Interviewer: The target is the bacterial ribonuclease VapC, with this sequence: MKYVLDTNACIRILKGDAPSMLRKIVCVSTDNVIIPAIVRFELYYGAYKRSRSAETLNKLNDFLETFEHADMDSRVGEIAGKLRADLERKGQPVGPYDLLIGATAISLGCILITHNKREFSRIDNLVVEDWEE

The starting nanobody, numbered sequentially along its chain, is: QVQLVESGGGLVQAGGSLRLSCAASGYTVKLASAGWYRQAPGKERELVAGINSGLGLTYYADSVKGRFTISRDNAKNTVYLQMNSLKPEDTAVYYCAAVVKGGSDERYWGQGTQVTVSS

Predicted structure:
């Protein structure tokens, strides 16, 4: 079984202050954990916004190198485009970055790990788990 | 393919210590994660301590935090559980479990080793 982490899940792992998250992540192979390019973008933005210290960036780089990476390719683009149109038609828009994260998980057939079930549950065909419950 | 063999269990008085070992063997075995589980009679198997080398993270159940220490010797391909300040409630069969890097995402299990803590 393979997993995609959203941005907040990554932050919780990095901080180490969520015991149920740590119990779950310690038991999986990092070969089966994928960080989308959009999540990588958000993590770097947060690091540069909050602190520019070499220590903070090195910790983030080490974290990101631990997991598998997924680029946004044409398949993710098609899935996200359809999802956005469908959600707008229903009057249930999702933030553009979260939409792309969900589309990546769908494209890869992965379970999305997120604490934000309210937003992600709006996306059809997305399997979601909350490892902070 | 992958074999896990536990050792170090036994009978010990409350307040005592034991060190469990789990030796992994097989062709080119590299562990992605490893953990110690325990199962007392009539209870479900529970994760006691885990170590994920790729993340540099360890996990401990609240019931053992501060008393148990998980560690790994990569050269020996062995995972250890140092159990200090043992209590009768720690009595269980202790199982080593691991996930192999680059292989199946299945968890491999040892046969278990009995730990009995007398009052």
């Amino acid at each position: 079984m393979k997993y995609v982490l959203d941005t907040n899940a990554c932050i919780r792992i990095l901080k180490g202050d969520a015991p149920s998250m740590l119990r779950k992540i310690v038991c999986v192979s990092t070969d089966n954990v994928i960080i989308p390019a959009i999540v990588r973008f958000e993590l770097y933005y947060g690091a540069y916004k909050r602190s520019r210290s070499a220590e903070t960036l090195n910790k983030l780089n080490d974290f990101l190198e631990t997991f598998e990476h997924a680029d946004m390719d044409s398949r993710v683009g098609e899935i996200a485009g359809k999802l956005r149109a469908d959600l707008e038609r229903k009057g249930q828009p999702v933030g553009p970055y979260d939409l792309l994260i969900g589309a990546t998980a769908i494209s890869l057939g992965c379970i999305l790990i997120t604490h934000n079930k309210r937003e992600f549950s709006r996306i059809d065909n997305l399997v979601v788990e909350d490892w902070e419950e | 393919q992958v074999q896990l063999v536990e050792s170090g269990g036994g009978l010990v008085q409350a307040g005592g210590s034991l060190r469990l070992s789990c030796a992994a063997s097989g062709y080119t075995v590299k562990l992605a994660s490893a953990g110690w589980y325990r199962q007392a009679p009539g209870k479900e198997r529970e994760l006691v301590a885990g170590i994920n080398s790729g993340l540099g993270l360890t996990y401990y159940a609240d019931s053992v935090k501060g008393r148990f220490t998980i560690s790994r010797d990569n050269a020996k391909n062995t995972v250890y559980l140092q159990m200090n300040s043992l209590k009768p409630e720690d009595t269980a069969v202790y199982y080593c479990a691991a996930v192999v890097k680059g292989g199946s995402d299945e968890r491999y299990w040892g046969q278990g080793t009995q730990v009995t803590v007398s009052s």

Designer: All structures and effects on binding here are computed predictions, not measurements.

Interviewer: The first round changes the binder's Ser33 to Thr, Val100 to Leu, Lys101 to Arg and Asp105 to Asn. What happens?

Designer: Predicted binding improves, making this the reference. In CDR1, Thr33 extends serine's contact with target Cys27 to Val26 and Val28. In CDR3, Asn105 keeps a hydrogen bond to the target's Met1 backbone and adds bonds to the Ser29 backbone and Asn32, plausibly because an amide can donate them. Leu100 only grazes target Ser29, and Arg101 lacks lysine's salt bridge to target Asp31. No single mutation can claim the gain.

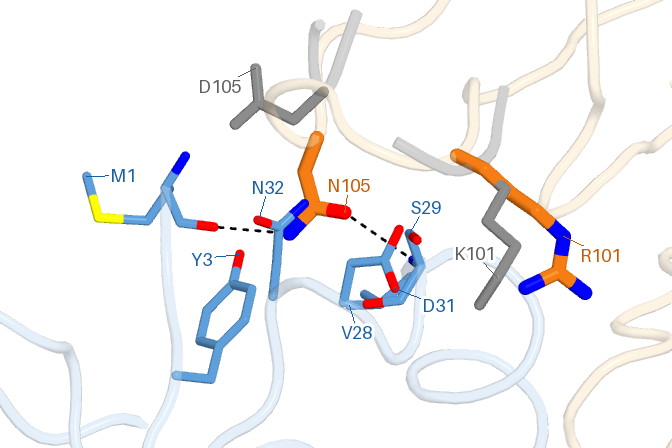
Asp105 to Asn and Lys101 to Arg near target Met1, Ser29, Asp31 and Asn32, with old side chains gray, new ones orange and target residues blue. Each close-up shows one of several predicted models, with close polar atoms joined by dashes; some don't hold up in repeat predictions, and the text doesn't count them.

Interviewer: What about Gly50 to Leu, Leu57 to Phe, Thr58 to Val and Arg101 to Lys?

Designer: They rank far lower, with no reliable binding arrangement. In the reference's CDR2, Gly50 lies close to target Val26 and Leu57 rests against target Leu22. Larger side chains may crowd that helix.

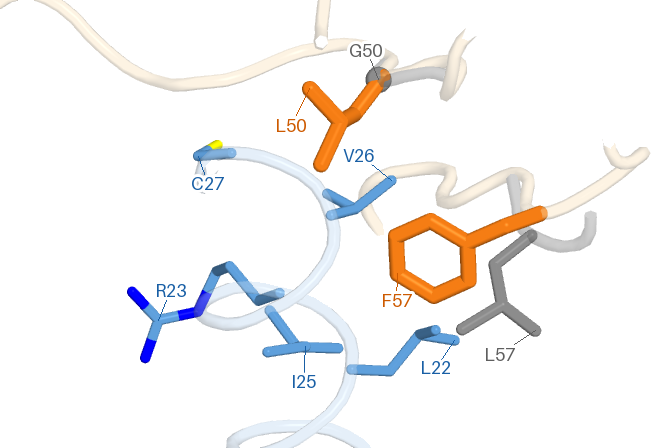
Leu57 to Phe and Gly50 to Leu, overlaid on the earlier pose near target Leu22 and Val26.

Interviewer: And Thr58 to Pro with Tyr59 to Ile?

Designer: The pair is predicted to be strongly deleterious, and its placement is uncertain. Tyr59 normally covers target Leu22, Arg23 and Val26. Isoleucine lacks that broad ring, while proline could distort the CDR2 backbone.

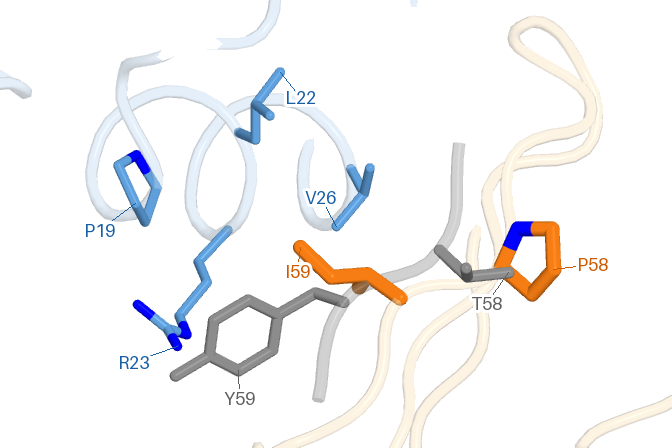
Tyr59 to Ile and Thr58 to Pro near target Leu22, Arg23 and Val26.

Interviewer: Next come Thr33 to Ser, Gly50 to Arg, Leu57 to Pro and Val99 to Ile.

Designer: This variant underperforms badly in silico and has no dependable pose. It removes a methyl group beside target Val26 to Val28, brings a long charged side chain near Val26, and replaces the leucine touching target Leu22. Any of these could hurt.

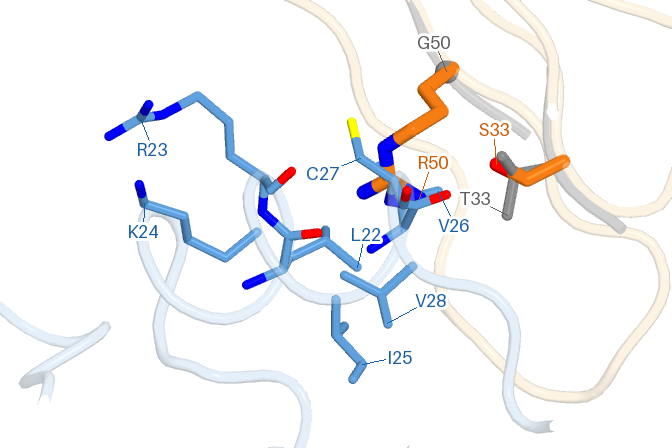
Thr33 to Ser and Gly50 to Arg, overlaid on the earlier pose near target Val26, Cys27 and Val28.

Interviewer: How does Val99 to Ile fare with Thr28 to Gly instead?

Designer: It ranks higher and becomes the reference. In CDR3, the longer Ile99 settles against target Cys27, which valine only brushed, while the binder's Thr33 gives up that contact. Arg101 now forms a salt bridge with target Asp31. The binder's position 28, in CDR1, makes no lasting contact either way, though glycine could act through loop shape.

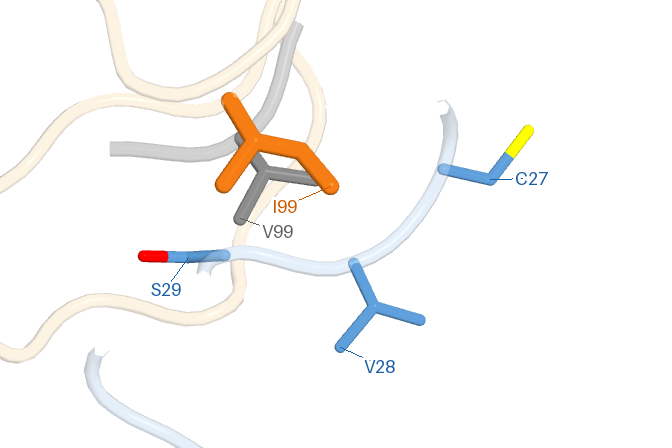
Val99 to Ile beside target Cys27, Val28 and Ser29.

Interviewer: What does Arg101 to Ala do alone?

Designer: Predicted binding is reduced. Alanine hardly reaches target Asp31 and cannot pair with its charge, so the lost salt bridge is the likely cause.

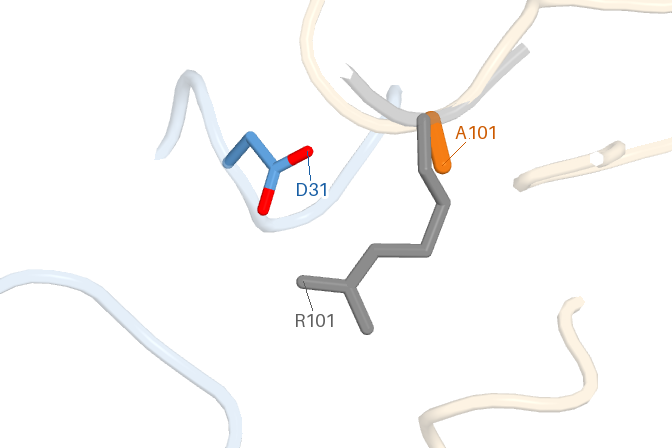
Arg101 to Ala beside target Asp31.

Interviewer: And Leu55 to Val with Gly103 to Arg?

Designer: They are predicted to be about neutral, so the reference stays. In CDR2, Leu55 nestles among target Ile25, Thr30, Phe63, Thr66 and Phe67, whereas valine merely skims target Asp62. The binder's Leu57 also leaves target Leu22, and Arg103 in CDR3 finds no steady partner. A new hydrogen bond from binder Ser53 to target Thr30 may compensate, but the contacts don't fully explain the tie.

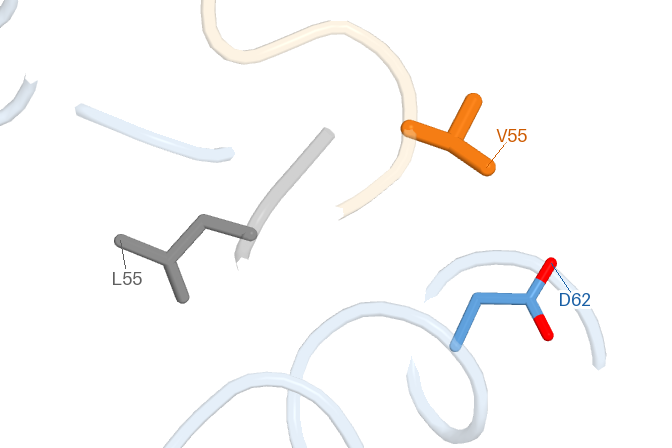
Leu55 to Val near target Asp62, with the old binder overlaid on the new pose.

Interviewer: What about Gly50 to Ser with Leu55 to Ile?

Designer: Predicted binding drops sharply, without a trustworthy pose. Isoleucine branches nearer the backbone and might fit the patch around target Phe63 poorly. Yet valine branches likewise and was tolerated, so my suspicion leans toward adding a side chain at binder position 50.

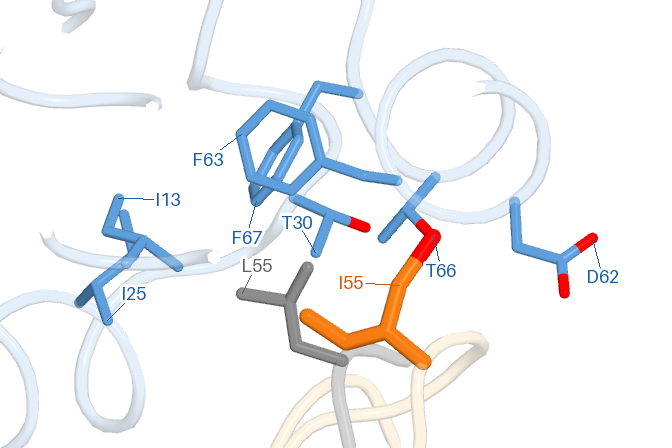
Leu55 to Ile near target Ile25, Phe63, Thr66 and Phe67.

Interviewer: Then Asn52 to Arg, by itself?

Designer: It ranks far lower, and the complex becomes uncertain. Asn52 in CDR2 hydrogen-bonds to the target backbone at Ile25 and Val28 and lies against Val26. Its short amide suits the end of that helix, where arginine is probably too long to make the same bonds.

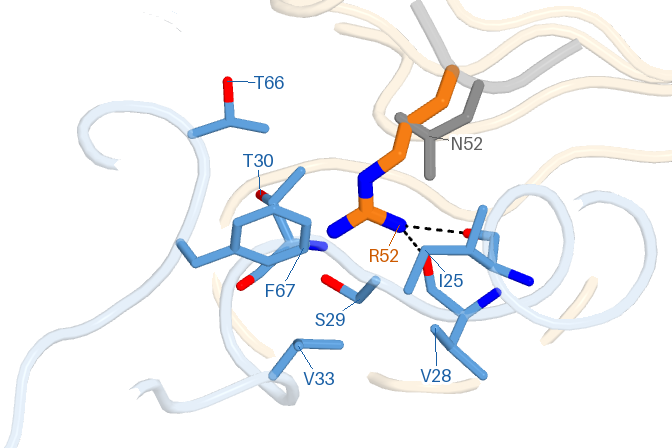
Asn52 to Arg near target Ile25, Val28 and Thr30.

Interviewer: How about Gly50 to Ala, Gly54 to Tyr, Leu57 to Val and Tyr59 to Glu?

Designer: The set is predicted to bind much worse, with no convincing placement. Glutamate might seem a partner for target Arg23, but it sacrifices the ring covering Leu22 and Val26. Replacing the glycines near target Val26 and Thr66 could also crowd or strain CDR2.

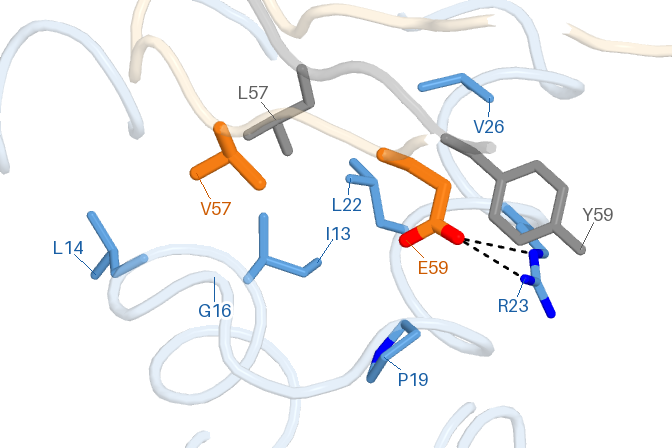
Tyr59 to Glu and Leu57 to Val near target Leu22, Arg23 and Val26.

Interviewer: And Ala32 to Tyr with Gly102 to Arg?

Designer: They underperform by a wide margin in silico. Tyr32 in CDR1 loses alanine's contact with target Ser29, perhaps through sheer size. Arg102 forms a salt bridge to target Asp31, but glycine's backbone hydrogen bond to it disappears, as does Arg101's bridge. The new charge pair just replaces an existing one.

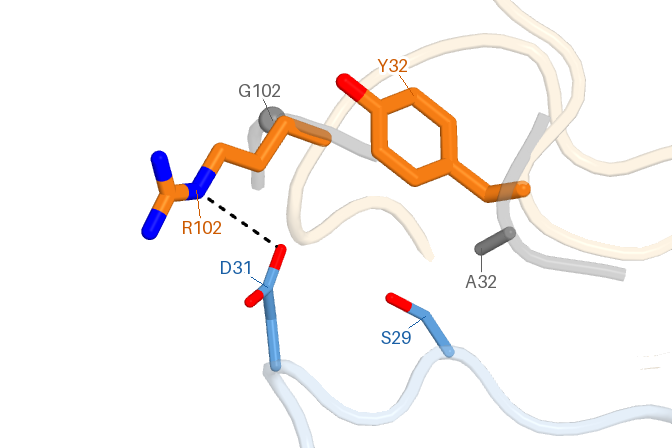
Gly102 to Arg and Ala32 to Tyr near target Ser29 and Asp31.

Interviewer: What follows from Ser53 to Ile?

Designer: Predicted binding improves greatly, and this is the new reference. Neither residue holds a steady target contact, so the contacts don't explain it. Isoleucine might stabilize CDR2 between Asn52 and Leu55, but that is conjecture.

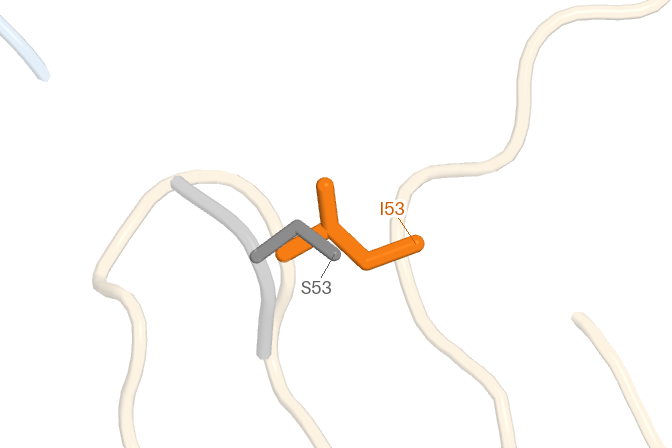
Ser53 to Ile, with no target residue close enough to be drawn.

Interviewer: Next are Ala32 to Thr, Leu55 to Gln, Ile99 to Phe and Arg107 to Tyr.

Designer: Together they rank far lower. Thr32 hydrogen-bonds to target Ser29, Gln55 trades the largely hydrophobic patch for target Asp62 and a backbone bond to Thr66, and Phe99 shifts from target Cys27 to Val28 and Ser29. Tyr107 in CDR3 only brushes target Val26. Meanwhile binder Asn52, Leu57 and Gly102 lose their links to target Val28, Leu22 and Asp31, respectively. New hydrogen bonds apparently don't repay those losses.

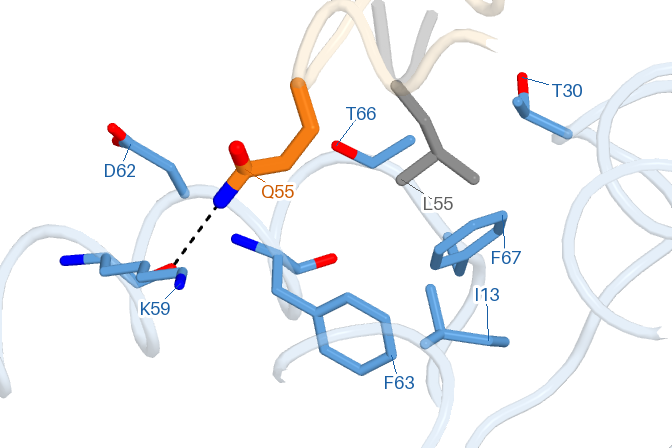
Leu55 to Gln near target Asp62, Phe63 and Thr66.

Interviewer: What about Ala32 to Phe with Tyr59 to Phe?

Designer: They are predicted to be strongly deleterious, leaving no reliable pose. Position 59 keeps its ring and loses only the hydroxyl, while position 32 again puts bulk beside target Ser29. I suspect the bulk, though the pair doesn't isolate it.

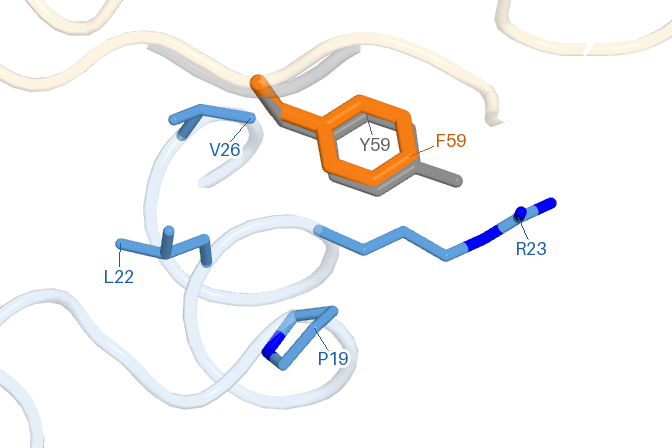
Tyr59 to Phe near target Pro19, Leu22, Arg23 and Val26.

Interviewer: And Thr58 to Arg with Tyr59 to Ile?

Designer: Predicted binding is much reduced. Ile59 retains target Arg23 and Val26 but loses tyrosine's reach to Pro19 and Leu22. Arg58 gives up threonine's faint contacts, and binder Leu55 slips off target Phe63. Reduced coverage of the helix is a plausible cause.

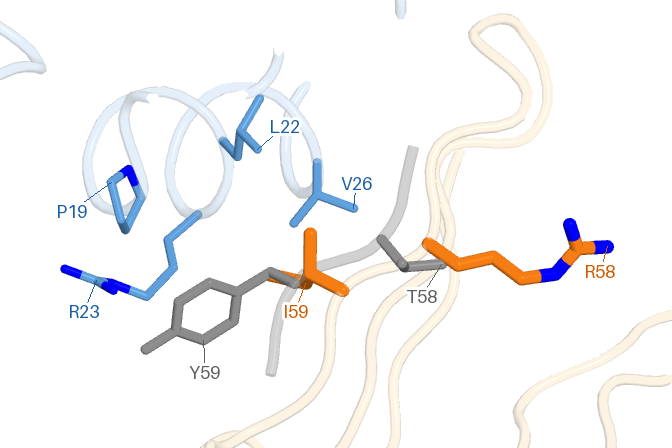
Tyr59 to Ile and Thr58 to Arg near target Pro19, Leu22, Arg23 and Val26.

Interviewer: How do Leu57 to Val and Leu100 to Thr compare?

Designer: Predicted binding is essentially unchanged, and neither is kept. Val57 still meets target Leu22, and Thr100 grazes target Ser29 as leucine did. A smaller hydrophobic residue seems sufficient at 57, suggesting that other mutations drove the drop when Val57 appeared earlier.

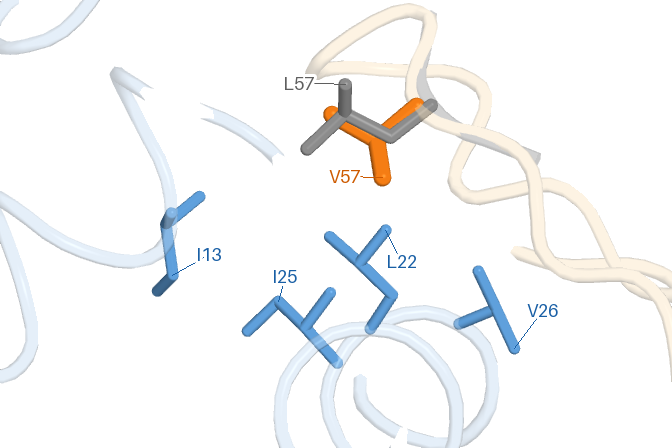
Leu57 to Val near target Leu22, Ile25 and Val26.

Interviewer: What about Ile99 to Val with Arg107 to Pro?

Designer: They rank about level, so the reference holds. Val99 loosens its contact with target Cys27, but binder Thr33 takes it up again, which may compensate. Pro107 loses only arginine's glancing contact with that cysteine.

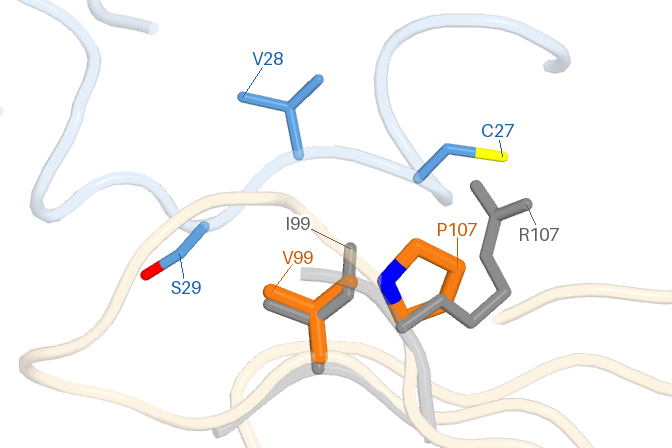
Ile99 to Val and Arg107 to Pro near target Cys27, Val28 and Ser29.

Interviewer: And Leu57 to Lys, Tyr59 to Pro, Ser104 to Asn and Arg107 to Trp?

Designer: This variant is predicted to bind far worse and cannot be placed reliably. Lysine puts charge by target Leu22, and proline removes the ring lying along that helix. These seem likelier causes than the CDR3 mutations, whose original residues only skim target Asn32 and Cys27.

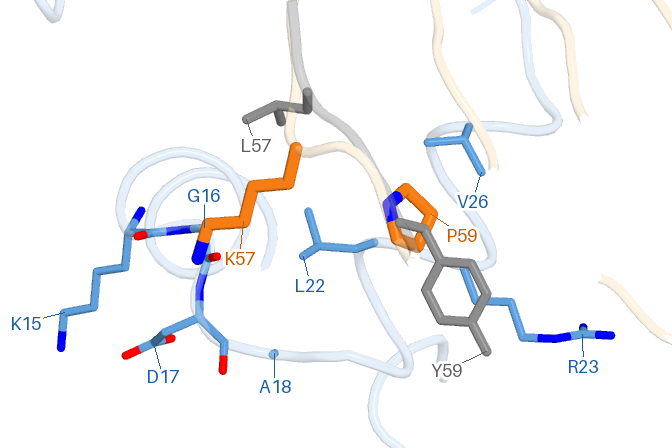
Tyr59 to Pro and Leu57 to Lys, overlaid on the earlier pose near target Leu22, Arg23 and Val26.

Interviewer: Which design comes out best overall?

Designer: The reference established by Ser53 to Ile, which also carries Thr28 to Gly, Ser33 to Thr, Val99 to Ile, Val100 to Leu, Lys101 to Arg and Asp105 to Asn. It ranks far above the start, with a confidently predicted interface. Its sequence is: QVQLVESGGGLVQAGGSLRLSCAASGYGVKLATAGWYRQAPGKERELVAGINIGLGLTYYADSVKGRFTISRDNAKNTVYLQMNSLKPEDTAVYYCAAILRGGSNERYWGQGTQVTVSS

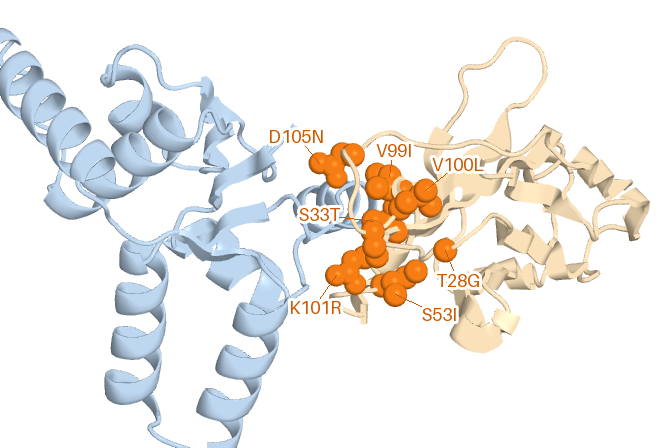
The final complex, with the target pale blue, the binder pale orange and side chains that differ from the start as orange spheres.

Interviewer: So what does this target want from a binder?

Designer: The predictions favor hydrophobic cover for the target helix from Pro19 to Cys27: tyrosine at binder position 59, leucine or valine at 57, threonine at 33, and isoleucine or valine at 99. Leu55 fills the patch around target Phe63, although valine is tolerated in one pairing. Isoleucine is strongly favored over serine at 53, for reasons the contacts leave open.

The target's exposed backbone and following loop favor well-placed polar partners: Asn52 for Ile25 and Val28, Asn105 for Met1, Ser29 and Asn32, and Arg101 with Gly102 for Asp31.

Single mutations argue against arginine at binder position 52 and alanine at 101. With less certainty, because these changes come only in combinations, the predictions also disfavor replacing Gly50 or Tyr59 and enlarging Ala32.